Designing a minibinder against the putative isomerase YddE

Our target is the putative isomerase YddE, or possibly one domain of it: MQVTIVHACLRDGRGGSPTAVMEEAPLTDAERRRVPALAGTSHAVFVSAPEAALRFFTTEGELPACGHGTIAALAFLAEAQVHRTTLRTSRRTFTGRADQEKDHITASFDAGPVDLREPTAAELDLVLPALGAGVLTHGARVAAMGRPRLLIPVATRAALSALAPDFERLRAACDELGLLGCYVYSAPEHSGRVAARMFAPSIGVPEDVANANSTACLAAHLAGQGITVDMGDSLGSPATITAATRPGPTVVLGGTARIARTFQLP

Our starting binder has 77 residues: MRELRYRLLAVLYNHGRSISERASLREMIRYLEELIEFLEERVRRGDDDEDTREFIRRLKDLLREVREERMEEGEDD

Modelled complex:
């Protein structure tokens, strides 16, 4: 079977999150779960081109949504000359678009809505100690686009880089609270530039290189002009995601991508 | 060593090597070695690009850090 590796959410034309993309085929879910390991990626995306349906898998199972996987799928479709489409997932339908550039593909899609609420003291008491020193004790929000996650500010990029979460403790807290994980972000620069790290231990993801869905949640929380978010530096895989709010509860997520190669799975 | 374990888990997961957070350091090292070999084999077959070569270098650096920390703690020779 043919697999295409897409580097989604590039940082200045390099890096990004490698993602396996395949045309949908009559596979079992067990077979779909094997693709990430065989491809050397965290995620696999299965695209039903006629219907523009997307399914997302990790080694742990199917996910209802994957933002960088959607960017990867849009890049894959752009190579097949599909530059605008209505995408379908198990959760929703939404518009996506991609423009072919000389060296990369620029893609974006409509996300949201994002539900926001204040965290409880109990939630913060369980989560903040697991993240360690350096996170701010105020300004956190719970944001849901699908599963809820905590958005937690830190004062500086240096404080963000220094975080070393207690993975087992964070997972236990998130499992107890029904949280996907924590998205920790630096104070926005005047340009809208932000650094962030996504910890999703409840689904077996200690840290995600790039997490577009959580970036959409941040954009909704900050409720201003668009943001450009740098992720993945802690893992040596720098990635950048853009997000901007639109009238209504819509967020436009964007990123650049490059198709690296195509190969056959055994 | 807790910080190195975290980095190992995150890197391995992001490249399709999901293992238990309770796995031994020896097991994590084995998975890291397997990932490096997987990538080196792809380079040998012509799936070579600068991002892949840079990533292999970073993984080898990580492996060296883990081995040095393990020896400083007296867990293995």
């Amino acid at each position: 079977m043919q697999v295409t590796i897409v580097h989604a959410c590039l940082r200045d034309g390099r890096g990004g999150s490698p993602t396996a993309v395949m045309e949908e085929a009559p596979l079992t879910d067990a077979e779909r779960r094997r693709v990430p390991a065989l491809a050397g990626t965290s995620h696999a995306v299965f695209v039903s081109a006629p219907e523009a349906a997307l399914r997302f898998f990790t080694t742990e199972g199917e996910l209802p949504a994957c933002g960088h996987g959607t960017i990867a799928a849009l890049a894959f479709l752009a190579e097949a000359q599909v530059h605008r489409t209505t995408l379908r997932t198990s959760r929703r339908t939404f518009t996506g678009r991609a423009d072919q550039e000389k060296d990369h593909i620029t893609a974006s899609f409509d996300a949201g809505p994002v539900d926001l609420r204040e965290p409880t003291a109990a939630e913060l008491d369980l989560v903040l100690p697991a993240l360690g020193a350096g996170v701010l004790t105020h300004g956190a929000r719970v944001a849901a686009m699908g599963r809820p996650r905590l958005l937690i500010p830190v004062a500086t990029r240096a404080a963000l880089s220094a975080l070393a979460p207690d993975f087992e403790r964070l997972r236990a807290a998130c499992d107890e609270l029904g949280l996907l994980g924590c998205y920790v972000y630096s104070a926005p620069e005047h340009s809208g530039r932000v650094a962030a790290r996504m910890f999703a231990p409840s689904i077996g993801v200690p840290e995600d290189v790039a997490n577009a869905n959580s970036t959409a949640c941040l954009a909704a929380h900050l409720a201003g002009q668009g943001i450009t978010v740098d992720m993945g530096d802690s893992l040596g895989s720098p990635a950048t995601i853009t997000a901007a709010t639109r009238p209504g509860p819509t967020v436009v997520l964007g990123g650049t991508a490059r198709i690296a190669r195509t190969f056959q799975l055994p | 060593m807790r910080e190195l374990r975290y980095r190992l888990l995150a890197v391995l997961y992001n490249h399709g090597r999901s293992i238990s957070e309770r796995a031994s350091l020896r097991e994590m090292i084995r998975y890291l070695e397997e990932l490096i070999e997987f990538l080196e084999e792809r380079v040998r077959r012509g799936d070579d690009d600068e991002d892949t070569r840079e990533f292999i270098r970073r993984l080898k650096d990580l492996l060296r850090e883990v081995r040095e920390e393990r020896m400083e703690e007296g867990e293995d020779d």

The binder's first helix lies along target loops around Ala164, Pro206 and Leu235. The following loop runs past the target's Ala37 and Thr41, the second helix meets its Ala39 and Gly40, and the third reaches its Arg14 and Gly236.

All the structures and effects on binding here come from a prediction model, and none was measured in a laboratory. We compare each design with the best so far, called the parent. Substitutions are always in the binder.

We begin with Arg17→Tyr, in the loop, where the arginine hydrogen-bonds to the backbone of the target's Ala37. The design is predicted to bind more weakly and is set aside. The model cannot place it reliably, so blaming the loss of that bond would be a guess.

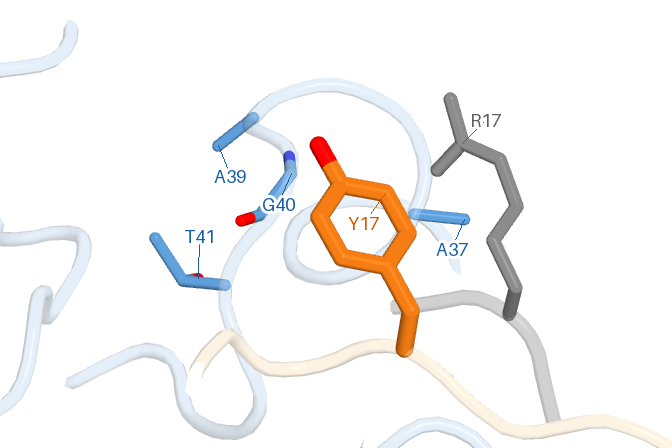
Arg17→Tyr laid onto the parent's pose near target Ala37 and Thr41, with the old side chain gray, the new one orange and target residues blue. Each close-up shows one of several predicted models, with close polar atoms joined by dashes; only those that persist from model to model count as bonds in the text.

Next come Glu3→Gln, Tyr13→Leu and Glu54→Asp. In the first helix, Glu3 touches the target's Ala164, and Tyr13 its Ser42, Val205 and Pro206. Glu54, in the third, has no steady partner. This design comes out ahead in the prediction and becomes the parent. Gln3 adds a hydrogen bond to the target's Pro165 backbone, Asp54 forms a salt bridge with its Arg14, and Leu13 retains only its Val205. The new polar contacts may outweigh the reduced packing, but we cannot credit any one substitution.

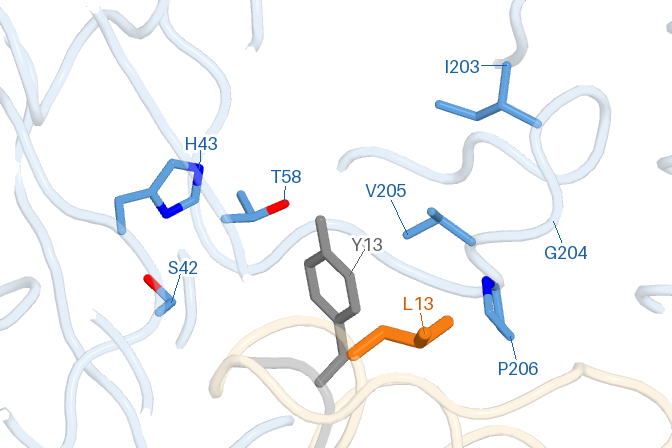
Tyr13→Leu beside target Ser42, Val205 and Pro206.

Now consider Arg58→Phe, in the third helix. The arginine rests against the target's Gly236 and hydrogen-bonds to its backbone. The design is predicted to bind far more tightly, and we carry it forward. Phe58 covers the target's Leu235 and Gly236, while the binder's Arg7 and Arg17 gain bonds to the target backbone. A flat, nonpolar ring probably suits the surface formed by a leucine and a glycine.

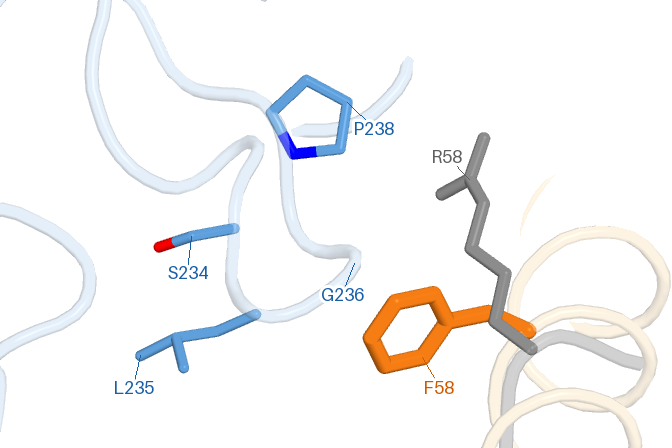
Arg58→Phe beside target Leu235 and Gly236.

Gln3→Met, Ala10→Tyr and Arg17→Ile arrive together. Gln3 and Arg17 bond to the target backbone at Pro165 and Ala37, and Ala10, in the first helix, sits against its Pro206, Glu207 and Leu235. The design comes out far behind in the prediction. Both bonds disappear, as do those of the binder's Asn14. Tyr10 trades the target's Leu235 for Val205, and its bulk may displace the helix.

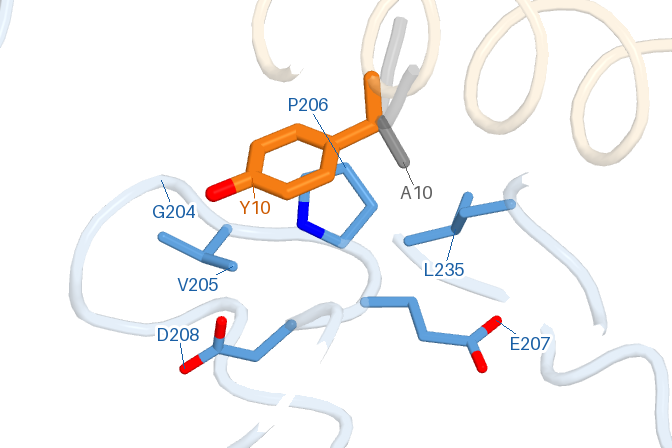
Ala10→Tyr among target Val205, Pro206, Glu207 and Leu235.

In the second helix, Arg42→Leu replaces a positive charge lying near the target's positive Arg261. Predicted binding is essentially unchanged, so the parent stays. Leu42 only grazes that arginine, suggesting that the repulsion costs little or that relieving it is offset elsewhere.

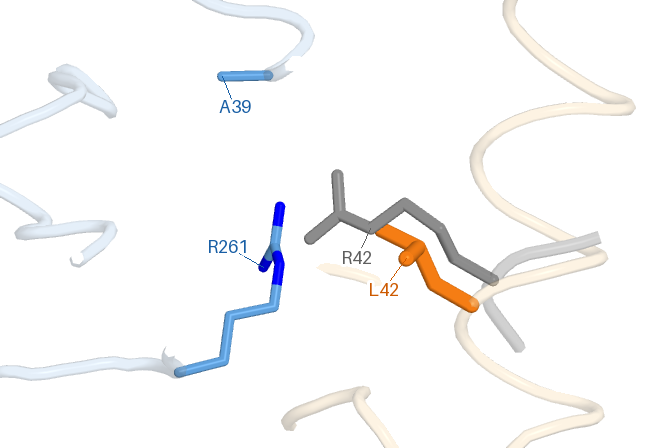
Arg42→Leu near target Ala39 and Arg261.

Another design pairs Gly16→Trp with Asp51→Gln. Gly16, in the loop, shares a backbone-to-backbone hydrogen bond with the target's Thr41. Asp51, in the third helix, forms salt bridges with the target's Arg14 and Arg258, touches its His7 and bonds to its Gly15 backbone. This design is predicted to bind much more weakly. No reliable placement emerges, so we have no contacts to read, though tryptophan may be too large for the glycine's spot.

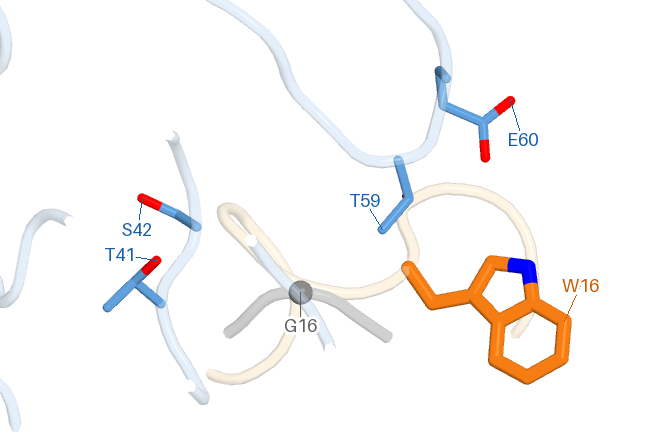
Gly16→Trp laid onto the parent's pose near target Thr41 and Thr59.

What about His15→Tyr with Arg17→Glu? His15, ending the first helix, hydrogen-bonds to the target's Ser237, and Arg17 to its Ala37 backbone. In the prediction, the pair comes out behind. Both new side chains make only glancing contact, and the binder's Gly16 switches its bond from the target's Thr41 to Thr59. The loop seems to slip out of position.

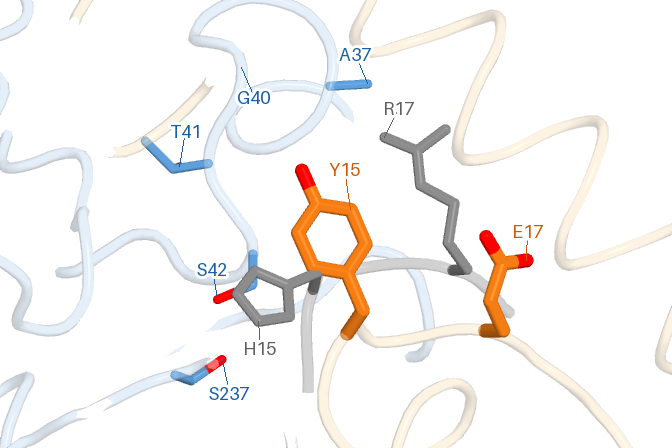
His15→Tyr and Arg17→Glu near target Ala37, Ser42 and Ser237.

Asp51→Ser changes only the aspartate that pairs with the target's Arg14 and Arg258. The design comes out level in the prediction and is not kept. Ser51 loses the salt bridges but preserves the bond to the target's Gly15 backbone. The charge appears dispensable, perhaps because water competes well for these groups. That also points suspicion toward Trp16 in the earlier pair.

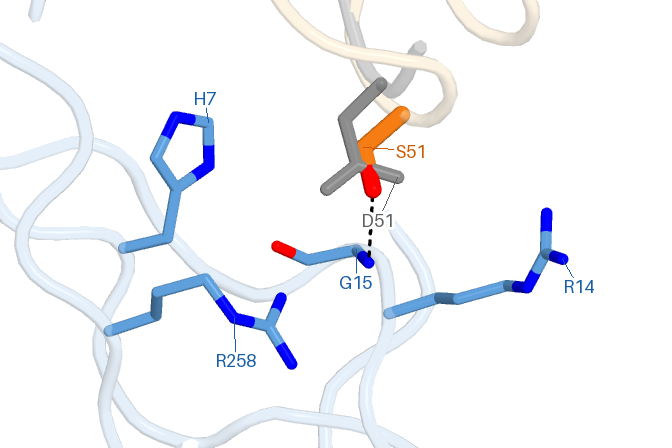
Asp51→Ser among target His7, Arg14, Gly15 and Arg258.

We turn to His15→Ser, Glu21→Asp and Phe58→Leu. His15 bonds to the target's Ser237, Glu21 in the loop pairs with its Arg171, and Phe58 covers its Leu235 and Gly236. The combination is predicted to bind far more weakly. Asp21 keeps the salt bridge, but Ser15 loses the hydrogen bond, and Leu58 no longer reaches the target's Leu235. The binder's Gly16 and Arg17 lose their bonds too. Positions 15 and 58 therefore look the likelier causes.

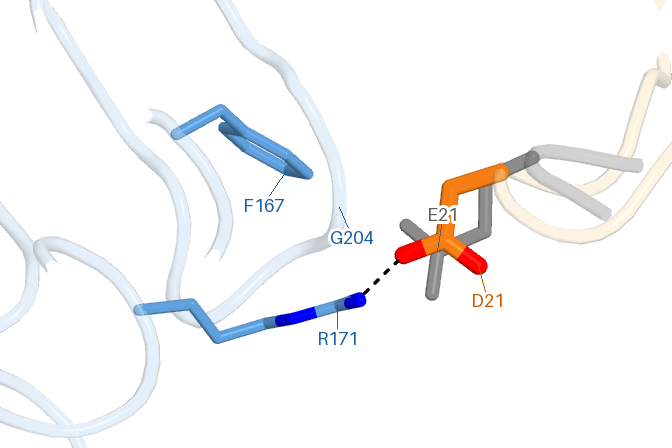
Glu21→Asp beside target Phe167, Arg171 and Gly204.

Asn14→Ser comes with Phe58→Val. From the first helix, Asn14 hydrogen-bonds to the target backbone at Glu207 and Val209, while Phe58 lies over the target's Leu235 and Gly236. The design falls far behind in the prediction. Ser14 has just a backbone bond to the target's Ser42, and Val58 scarcely reaches its patch. Both side chains are probably too short, though we cannot separate their effects.

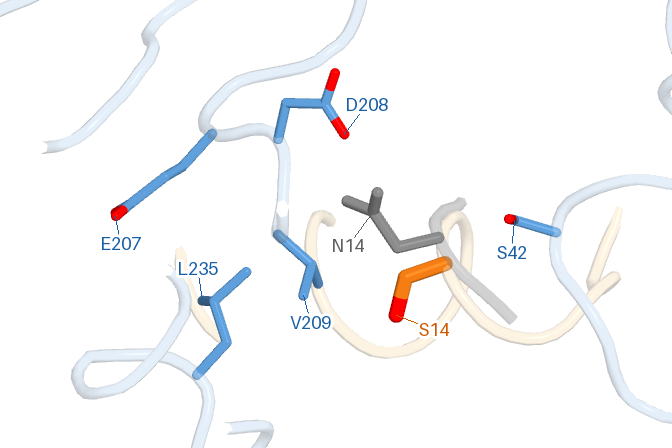
Asn14→Ser near target Ser42, Glu207 and Val209.

Now take Ser18→Phe and Asp51→Ile. Ser18, in the loop, merely brushes the target's Thr59 and Glu60, while Asp51 pairs with its Arg14 and Arg258. The design is predicted to bind more tightly and becomes the parent. Phe18 settles against the target's Pro36, Ala37 and Thr59, and Ile51 against its His7, Arg14 and Gly15. The binder's Asp49 also gains a hydrogen bond to that histidine. Nonpolar packing at either position, or both, plausibly explains the gain.

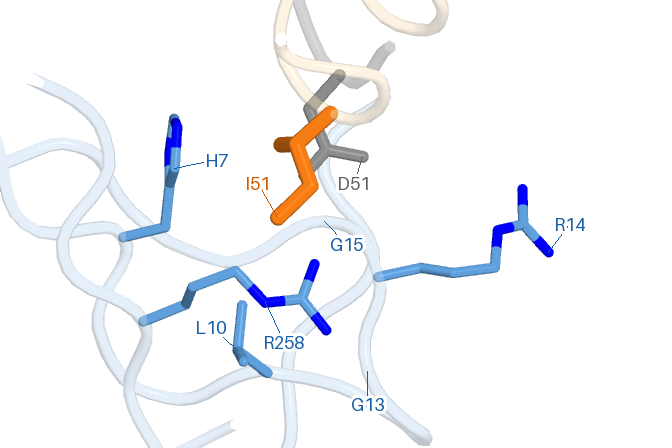
Asp51→Ile among target His7, Arg14, Gly15 and Arg258.

Phe38→Ile, Arg42→Ala and Asp49→Glu alter the second helix and the loop after it. Phe38 lies against the target's Ala39 and Gly40, Arg42 now bonds to its Ala39 backbone and touches its Arg261, and Asp49 bonds to its His7. This design comes out behind in the prediction. Glu49 gains a salt bridge with the target's Arg258, but Ile38 and Ala42 hardly reach the surface. The bridge apparently cannot make up for the second helix's lost contacts.

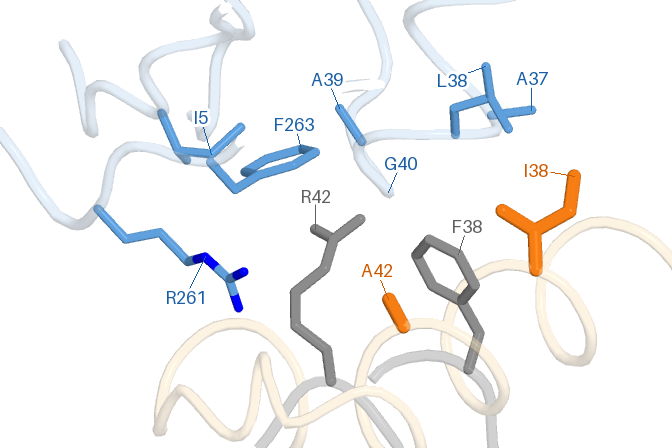
Arg42→Ala and Phe38→Ile near target Ala39, Gly40 and Arg261.

Glu21→Trp replaces the loop's salt-bridge partner for the target's Arg171. The prediction shows no real difference, and the glutamate stays. Trp21 lies against the target's Phe167, Glu168 and Arg171, so packing seems to stand in about equally for the charge pair.

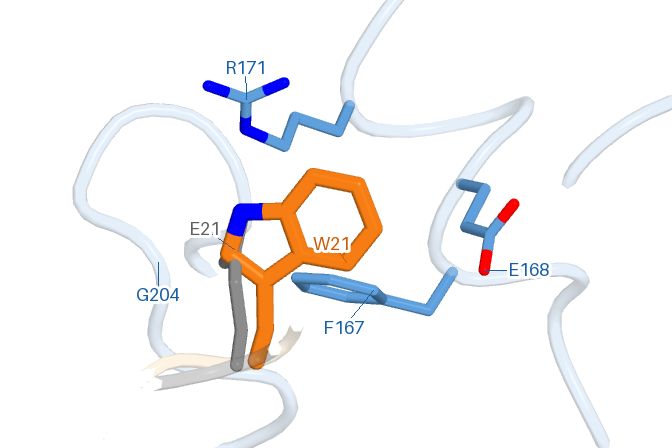
Glu21→Trp beside target Phe167, Glu168 and Arg171.

Phe18→Glu and Phe58→Arg put charges where rings meet the target's Pro36, Ala37 and Thr59, and its Leu235 and Gly236. The design is predicted to bind much more weakly. Glu18 keeps only the target's Thr59, while Arg58 leaves its Leu235, touches its Gly236 and Pro238, and nears its positive Arg14. This fits the earlier evidence for Phe58, but leaves the share of Phe18 unknown.

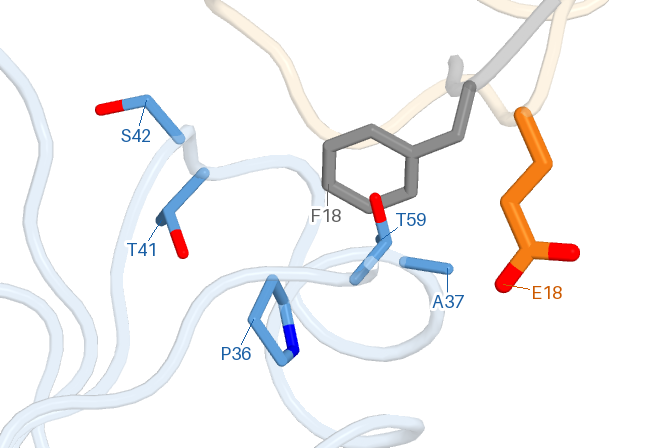
Phe18→Glu beside target Pro36, Ala37 and Thr59.

In the first helix, Val11→Gln changes a residue resting against the target's Leu235. It comes out far behind in the prediction. Gln11 hydrogen-bonds to the target's Leu235 backbone and Ser237, yet the binder's Arg7, Ala10 and Asn14 all lose contacts. The longer, polar side chain probably makes its bonds at the expense of the helix's fit.

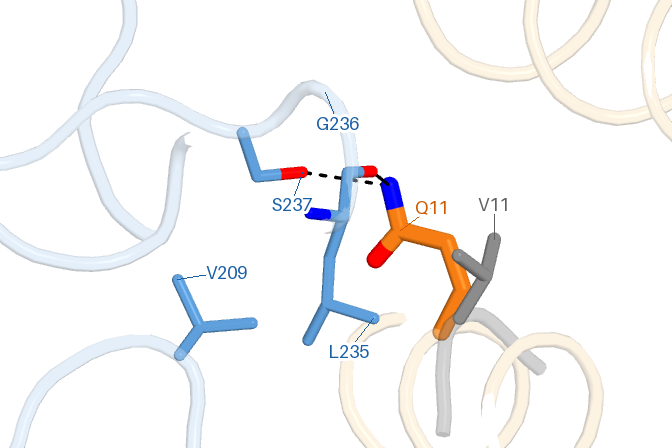
Val11→Gln beside target Leu235 and Ser237.

Gly16→Ile changes just the glycine whose backbone bonds to the target's Thr41. The design is predicted to bind far more weakly. As with tryptophan, the model finds no dependable arrangement. We can only infer that this position lacks room for a bulky side chain, or needs a backbone shape that glycine adopts easily.

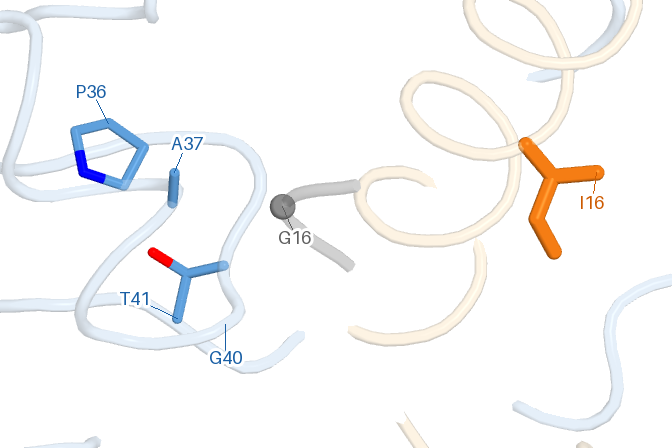
Gly16→Ile laid onto the parent's pose near target Ala37, Gly40 and Thr41.

Leu13→Trp is paired with Gly16→Asn. Leu13 lightly touches the target's Ser42 and Gly204 through Pro206, and Gly16 bonds to its Thr41. The pair comes out behind in the prediction. Trp13 meets the target's Phe167, Gly204 and Pro206, while Asn16 touches its Ala37 and bonds to its Thr41 backbone. However, the binder's Arg2, Gln3 and Tyr6 lose or exchange partners, suggesting that the first helix shifts to make room.

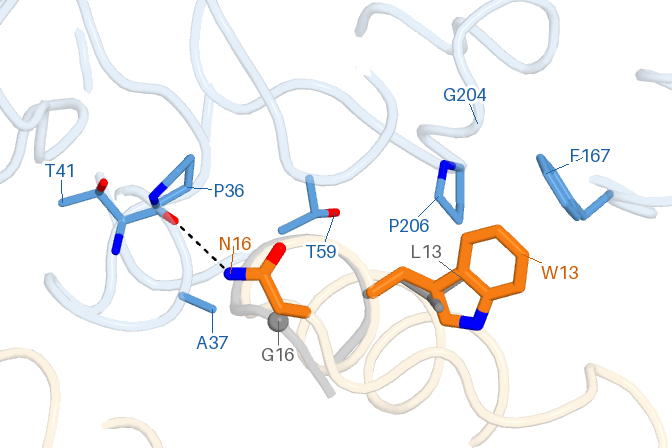
Gly16→Asn and Leu13→Trp near target Thr41, Phe167 and Pro206, with the parent laid onto the new pose.

The best design is thus the one that introduces Ser18→Phe and Asp51→Ile, inheriting Glu3→Gln, Tyr13→Leu, Glu54→Asp and Arg58→Phe. It is predicted to bind far more tightly than the start, and its interface is modelled with confidence.

Here is its sequence: MRQLRYRLLAVLLNHGRFISERASLREMIRYLEELIEFLEERVRRGDDDEITRDFIRFLKDLLREVREERMEEGEDD

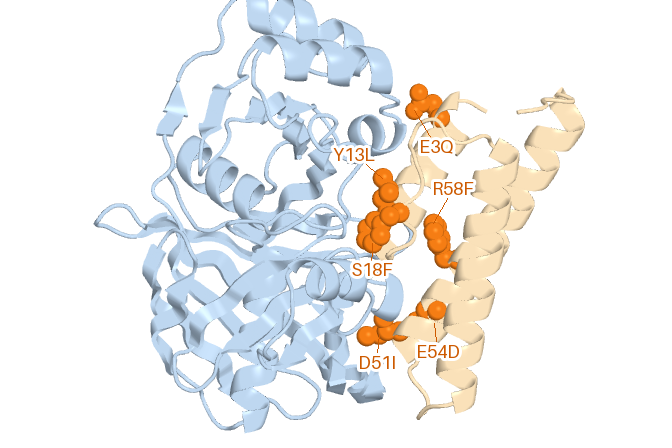
The final complex, with the target pale blue, the binder pale orange and side chains that differ from the start as orange spheres.

So what does this target want? The predictions most clearly favor phenylalanine at binder position 58 and a compact nonpolar residue at 11, both against the target's Leu235, along with glycine at 16 and arginine at 17 to bond with the target backbone. Less directly, combined substitutions support a small residue at 10, asparagine at 14, histidine at 15, and aromatic rings at 18 and 38 beside the target's Pro36 to Gly40 stretch.

Binder positions 21, 42 and 51 appear tolerant, each giving up its charge at little predicted cost. The predictions argue against bulk at 16, a smaller or charged side chain at 58, and new contacts that come at the price of unsettling the first helix.